# Design review: a minibinder against a *Phocaeicola barnesiae* DUF4251 protein

The covered surface of the target, a DUF4251 domain-containing protein from *Phocaeicola barnesiae*, consisted mostly of β-strands, with hydrophobic side chains bordered by polar residues and loops. The 67-residue helical minibinder met it mainly through its first helix and the following loop. All structures and binding effects described here were computed, and none was measured.

Target sequence: MRKCSLICLLLFCVLAGKAQVKKQVLMNVYAANAGLAALDGDEALRKAQLVTSNGTTIEYDLAKKEIRLHIHLPEKHDLFYIDKVEKDSNGNTVYQCTGASQQGKVEIVAFQSGDVILAAIDRGVIFMISNKSKLEMLEGE

Starting binder: DERRREKKELIEILFAFAIVFGLDEEEMKELLKEVLKDIDEEEVEEVVERYAILRELFEEYREEEQQ

In silico complex, binder last:
Amino acid sequence: MRKCSLICLLLFCVLAGKAQVKKQVLMNVYAANAGLAALDGDEALRKAQLVTSNGTTIEYDLAKKEIRLHIHLPEKHDLFYIDKVEKDSNGNTVYQCTGASQQGKVEIVAFQSGDVILAAIDRGVIFMISNKSKLEMLEGE
Amino acid sequence: DERRREKKELIEILFAFAIVFGLDEEEMKELLKEVLKDIDEEEVEEVVERYAILRELFEEYREEEQQ
Repeated sequence: MRKCSLICLLLFCVLAGKAQVKKQVLMNVYAANAGLAALDGDEALRKAQLVTSNGTTIEYDLAKKEIRLHIHLPEKHDLFYIDKVEKDSNGNTVYQCTGASQQGKVEIVAFQSGDVILAAIDRGVIFMISNKSKLEMLEGE
Repeated sequence: DERRREKKELIEILFAFAIVFGLDEEEMKELLKEVLKDIDEEEVEEVVERYAILRELFEEYREEEQQ
């Protein structure tokens, strides 16, 4: 076996690992009542409250089956283990997750638009993470 | 009273955010002041005290579930 082929294989594995990590930054986090959202999503969105607008980083590491959330101000870092990956009928990616700490079961929906919903149903809340204002989100539907 | 109901609902949502993301009392105080801009210091302290009790109960619940 040639040493050059082994070196190329090792380099390919490293590049493939990095290519599996996706990162996005979204400015706003809105929170809404989960029960209302299950009954009437438009009303839940209208009543959703802006919680922070200091930026939130979301990192998807499929190789480790992890999603990392970094909220700026207050400085919070949260880890979610991916239990299952699926697609919804609109082509959005749905991550069924378990929080590593206090979050419990969480569903993270990555929309093709770049928007993200993090549903903490066991805590009665959903989070909408987006660069859009609330008015822009309402117009999008 | 409509405004009071809306404020109560917002505080409940902020409690949920704080529990999910593990805010301590200082972080909760800063959050309340930023989101509820006309909240006074006395009310902030009362809400933070309620949050601290809720967080302690939640932590006890989690520890019991893990045993």

Every mutation was made in the binder, and each mutant was compared with its parent, the best design up to that point.

## 1. F21N

F21, on helix 1, rested against target L69, I71, D78 and F127. With F21N, predicted affinity fell sharply. The mutant could not be placed reliably, probably because a small polar amide could not fill this largely hydrophobic site.

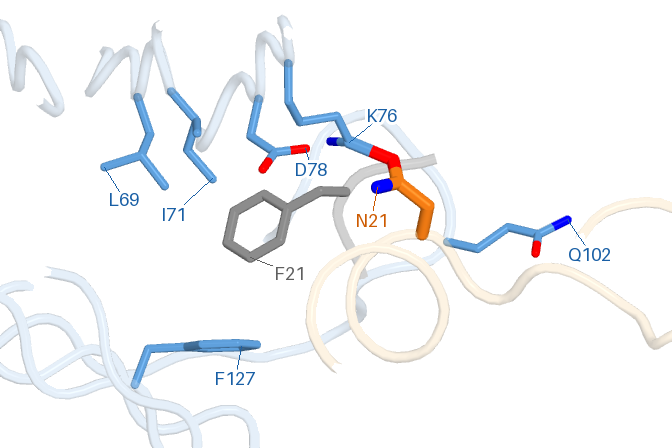
F21N near target L69, I71, D78 and F127, with the old side chain gray, the new one orange and target residues blue. Only one of the repeated predictions is pictured each time, with dashes for its possible hydrogen bonds; only those that persist from model to model count as bonds in the text.

## 2. L10H

L10, on helix 1, lay against target Q49. L10H was predicted to bind more strongly than the parent and was carried forward. Histidine kept that contact and hydrogen-bonded to the backbone of target L50, while binder E65 gained a salt bridge to target R123. A polar ring apparently suited this exposed strand backbone.

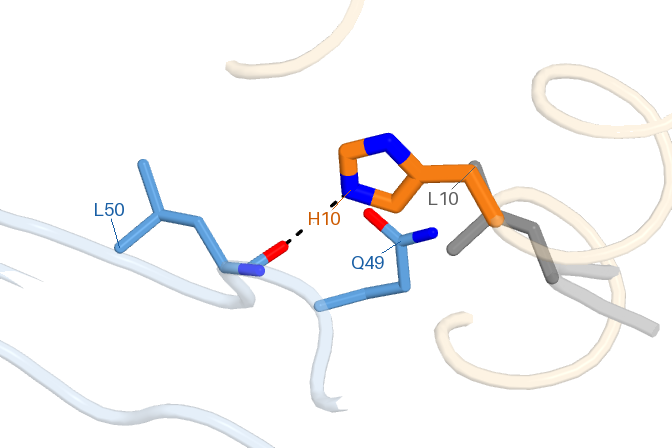
L10H beside target Q49 and L50.

## 3. F17E

F17, on helix 1, contacted target V51, I71, P74 and F127. When the binder acquired F17E, the modelled complex was far less stable. No dependable binding mode emerged, plausibly because burying a carboxylate among nonpolar groups is costly.

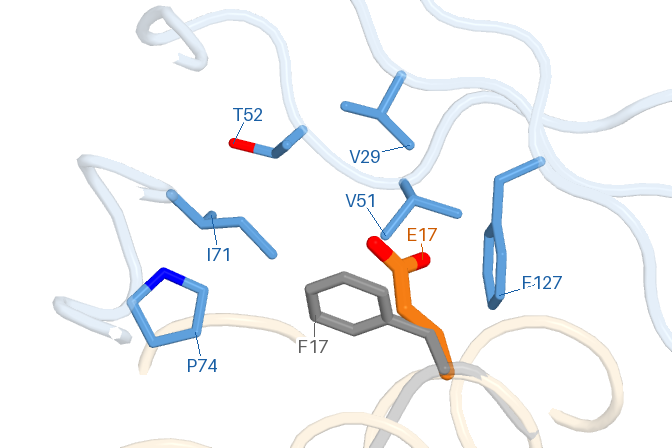
F17E, overlaid on the parent's pose, near target V51, I71, P74 and F127.

## 4. L23M

L23, in the loop after helix 1, leaned on target P74 and K76. Once L23M was in the sequence, computed affinity was much lower. Methionine reached the same residues, but binder F17 left target P74, and both the V20 backbone bond to target Q102 and the E65 salt bridge disappeared. The more flexible side chain may have braced the loop poorly.

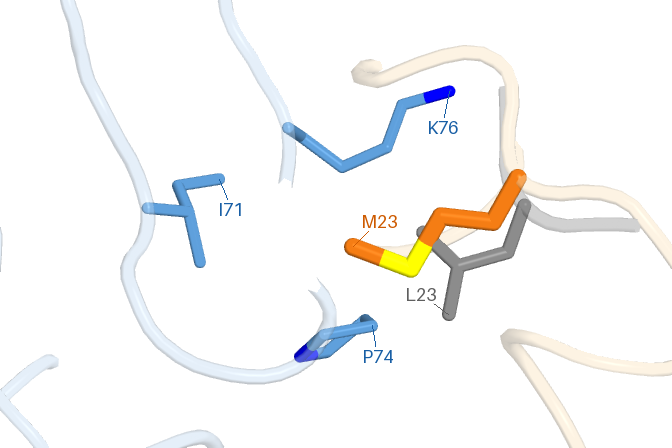
L23M beside target I71, P74 and K76.

## 5. F58M

F58, on helix 3, sat against target Q102 and R123. With F58M, predicted affinity dropped. Methionine only grazed R123, and the binder's E65 salt bridge was lost. A flat ring probably offered the arginine a better surface.

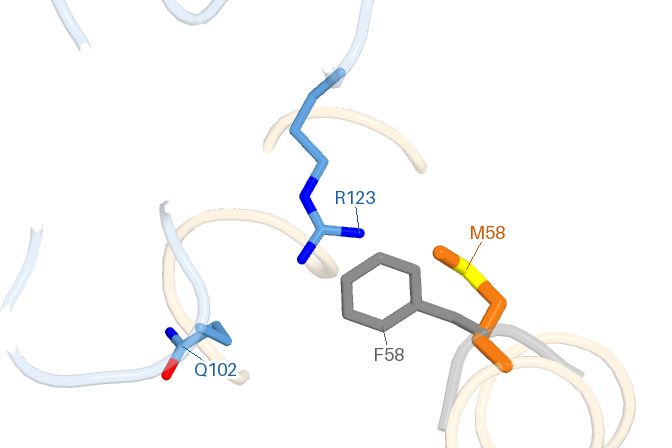
F58M near target Q102 and R123.

## 6. F17Y and L23F

F17 touched target V51, I71, P74 and F127, while L23 touched target P74 and K76. The double mutant was predicted to be stronger than the parent, and both mutations were kept. Y17 retained the contacts other than P74, F23 retained those of leucine, and the binder's V20 backbone gained a hydrogen bond to target Q103. Aromatic rings may have filled this region better, though neither mutation could be credited alone.

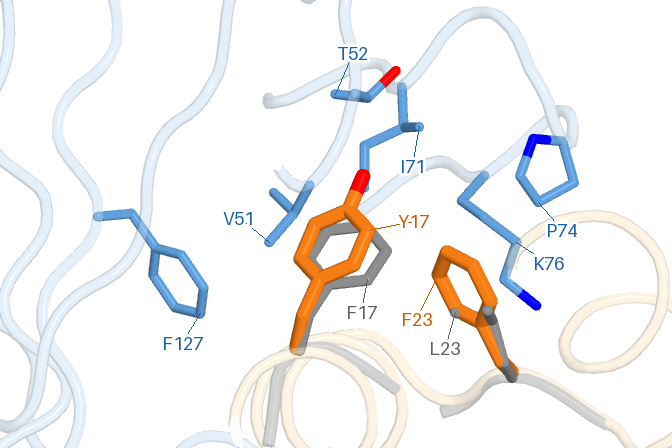
F17Y and L23F among target V51, I71, P74, K76 and F127.

## 7. G22H

G22, in the loop, made a backbone hydrogen bond to target K76. With the binder carrying G22H, the complex was expected to be much less stable. Histidine preserved that bond, touched target S101 and hydrogen-bonded to target Q103, while binder V20 lost its bond to target Q102. The bulky ring may have strained the turn, but the contacts did not explain so large a loss.

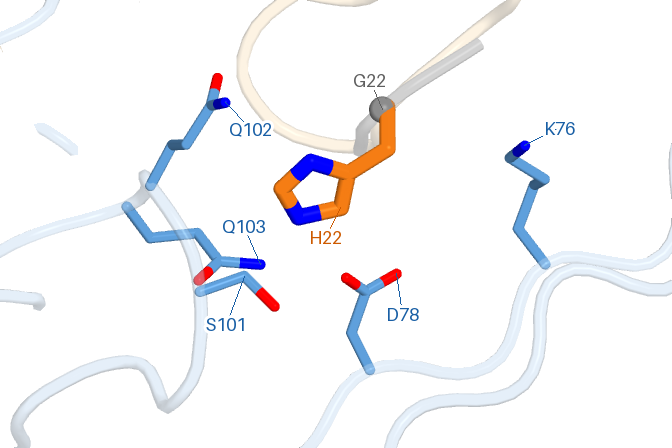
G22H near target K76, S101, Q102 and Q103.

## 8. E27K and E34F

On helix 2, E27 lay against target P74 and formed a salt bridge with target K76, while E34 hydrogen-bonded to target N54. Once E27K and E34F were in place, predicted affinity was far lower. The binding mode became uncertain. Charge repulsion from K76 and loss of the N54 bond were both plausible causes, and could not be separated.

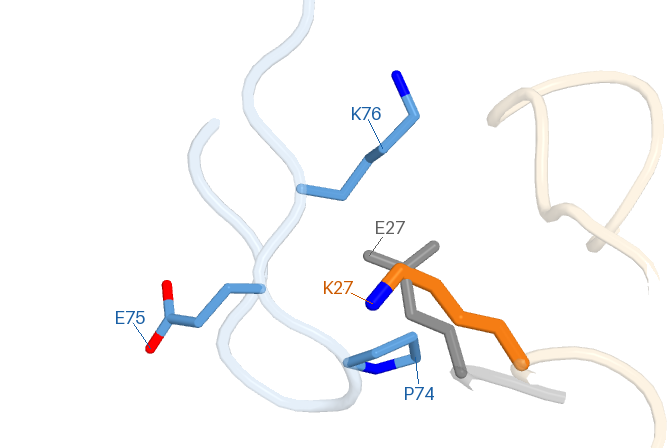
E27K near target P74, E75 and K76.

## 9. F21H and F23Y

F21 contacted target L69, I71, D78 and F127, and F23 contacted target P74 and K76. With F21H and F23Y, computed affinity fell steeply. H21 hydrogen-bonded to D78 but lost L69 and F127, while Y23 added a bond to the P74 backbone. The new polar bonds probably failed to repay the lost hydrophobic burial, though either mutation could have contributed.

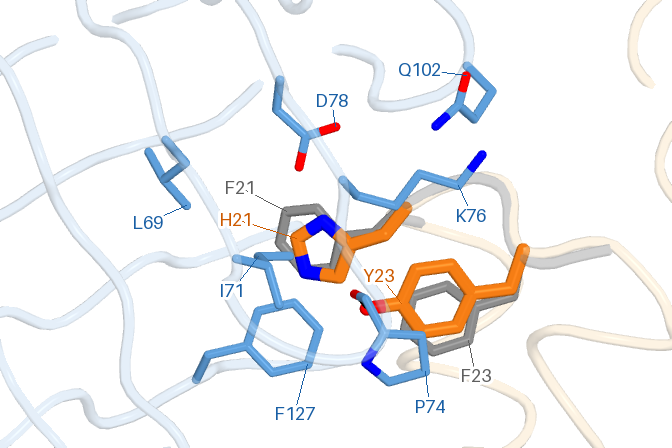
F21H and F23Y near target L69, I71, P74, K76, D78 and F127.

## 10. V20I

V20, on helix 1, nestled against target Q103, R123 and F127, with backbone hydrogen bonds to target Q102 and Q103. V20I was predicted to be weaker than the parent. Isoleucine kept the side-chain contacts but lost the backbone bonds, suggesting that its extra carbon held the helix end away from the target loop.

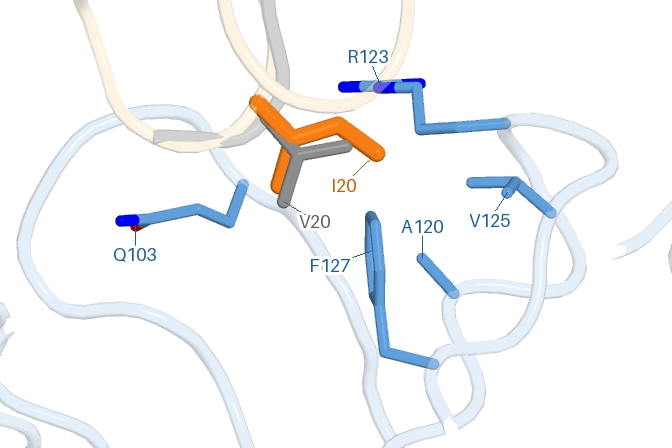
V20I among target Q103, A120, R123, V125 and F127.

## 11. V35T and F58Y

V35, on helix 2, only brushed target L50 and V51, while F58 lay against target Q102 and R123. When the binder took on V35T and F58Y, the modelled complex was far less stable. T35 hydrogen-bonded to the V51 backbone and Y58 to R123, but binder Y17 lost target I71 and binder V20 lost its Q102 bond. The pair seemed to shift helix 1.

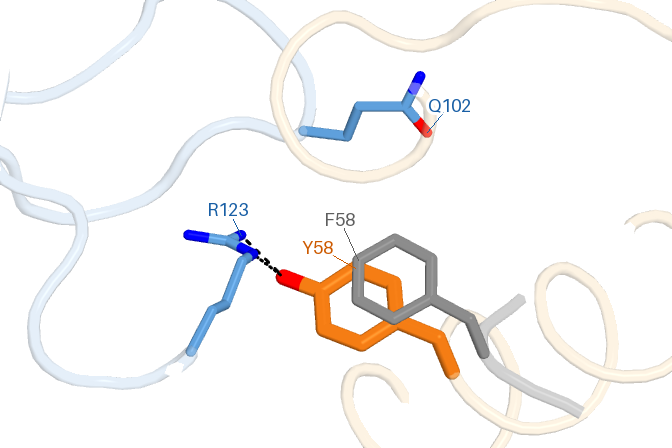
F58Y, from the double mutant, beside target Q102 and R123.

## 12. F58W

The parent's F58 bordered target Q102 and R123. Once F58W was present, expected affinity was much lower. Tryptophan met only R123, and binder V20 lost its bond to target Q103. The larger ring was probably too bulky here.

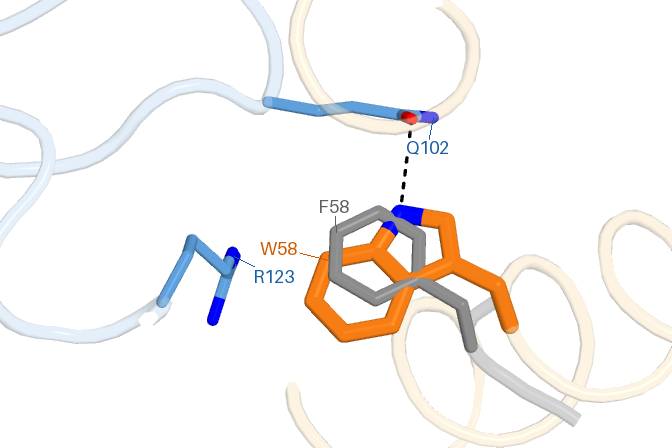
F58W near target Q102 and R123.

## 13. I19H

I19, on helix 1, made only glancing contact with target Q102. With I19H, predicted affinity dropped substantially. Histidine lay against target R123 and hydrogen-bonded to it, while binder F58 lost both Q102 and R123. The new ring appeared to displace a more useful contact.

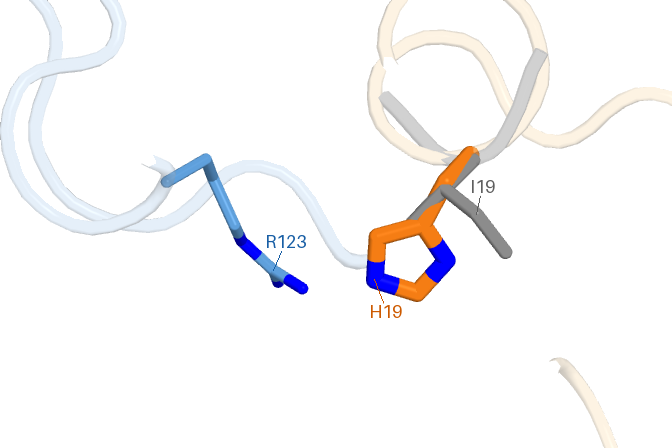
I19H beside target R123.

## 14. G22N

G22 touched the target through its backbone bond to K76. G22N and the parent were about equivalent in predicted binding, so glycine stayed. Asparagine kept the bond and touched target Q102, whose backbone hydrogen bond with the binder passed from V20 to I19. Asparagine often adopts glycine-like turn conformations, which may explain why it was tolerated where histidine was not.

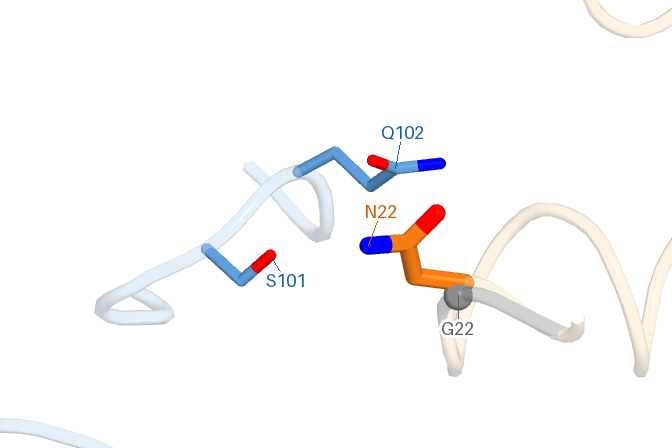
G22N near target S101 and Q102.

## 15. E6S and L31F

E6, on helix 1, skimmed target Q49, and L31, on helix 2, skimmed target V51. With the binder carrying E6S and L31F, the complex was predicted to be less stable. S6 made no lasting contact, and F31 reached target P74. Binder H10 stopped resting against Q49 and binder V20 lost its Q102 bond, suggesting a shifted helix 1 that could not be traced to either mutation.

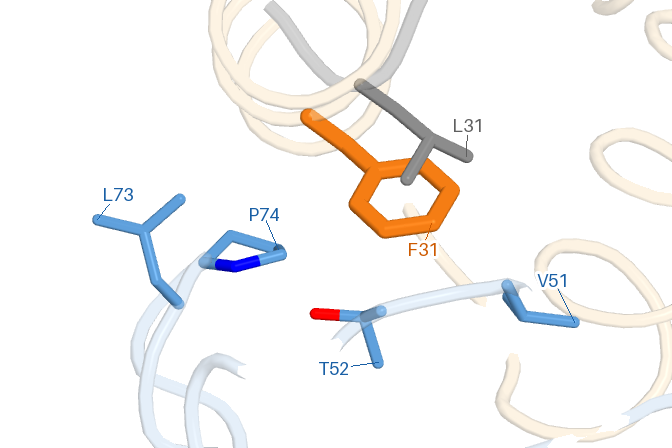
L31F near target V51, T52, L73 and P74.

## 16. F23W

F23 rested against target P74 and K76. Once F23W was introduced, computed affinity was far lower. The mutant had no trustworthy placement on the target, perhaps because the indole outgrew the space beside P74.

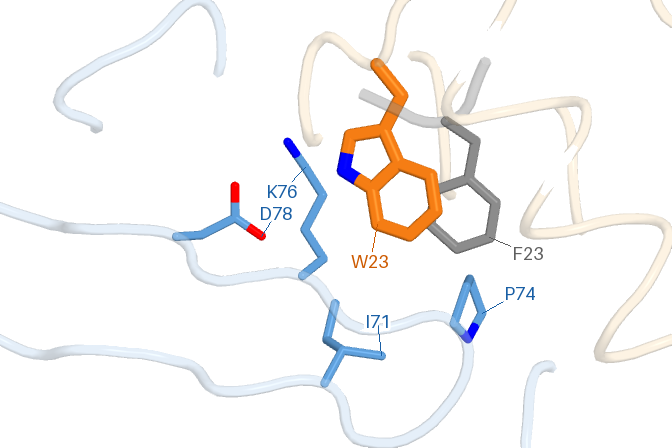
F23W near target I71, P74, K76 and D78.

## 17. I13H

I13, on helix 1, covered target A31 and A32. With I13H, predicted affinity rose, and this mutant became the parent. Histidine kept A31 and hydrogen-bonded to target Q49, which also gained backbone hydrogen bonds with binder E6 and H10. This small polar network probably secured the early part of the helix.

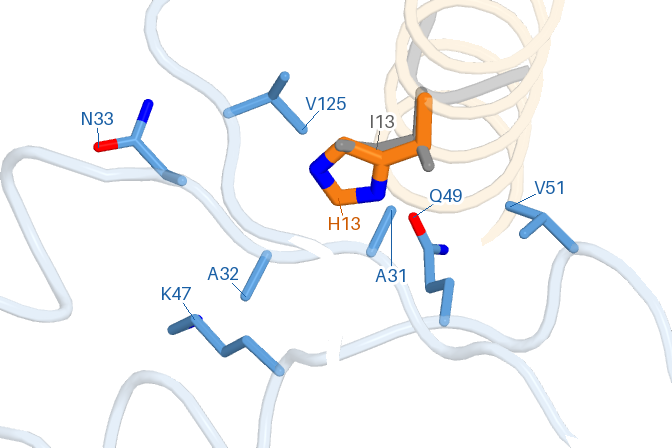
I13H near target A31, A32 and Q49.

## 18. F58Y

In this parent, F58 contacted only target R123. F58Y was predicted to be roughly equivalent, so phenylalanine stayed. Tyrosine held that contact and hydrogen-bonded to R123 and the target Q102 backbone, gains perhaps offset by the cost of stripping water from its hydroxyl. This cast suspicion on V35T in mutant 11, although the parents differed.

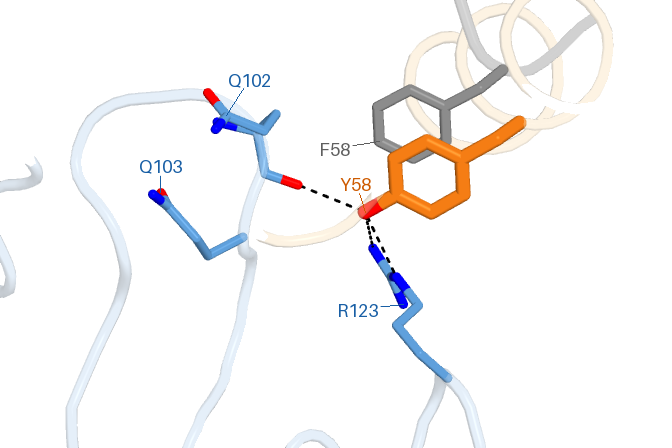
F58Y beside target Q102, Q103 and R123.

## What the target wants from a binder

The best design was mutant 17, carrying L10H, I13H, F17Y and L23F. It was predicted to bind far better than the starting design, with a confidently modelled interface.

Final binder: DERRREKKEHIEHLFAYAIVFGFDEEEMKELLKEVLKDIDEEEVEEVVERYAILRELFEEYREEEQQ

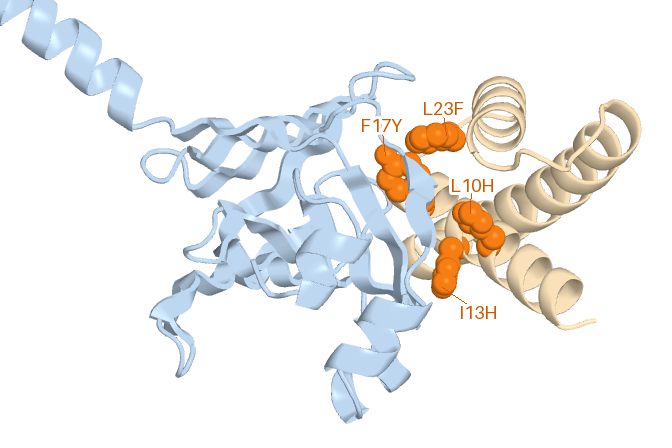
The final complex, with the target pale blue, the binder pale orange and side chains that differ from the start as orange spheres.

The predictions favored an aromatic core: binder Y17 and F21 over target V51, L69, I71 and F127, with binder F23 against target P74 and K76. At the polar edge, they favored histidines at binder positions 10 and 13, bonding to target L50 and Q49. Near target Q102, Q103 and R123, they preferred valine at binder position 20, glycine or asparagine at 22, and phenylalanine or tyrosine at 58. Binder E27 and E34 looked worth keeping for target K76 and N54, though they were only changed together.

The predictions disfavored a charge at binder position 17, a small polar residue at 21, methionine or tryptophan at 23 and 58, and histidine at 19 or 22. New hydrogen bonds tended not to pay when they came at the expense of existing packing.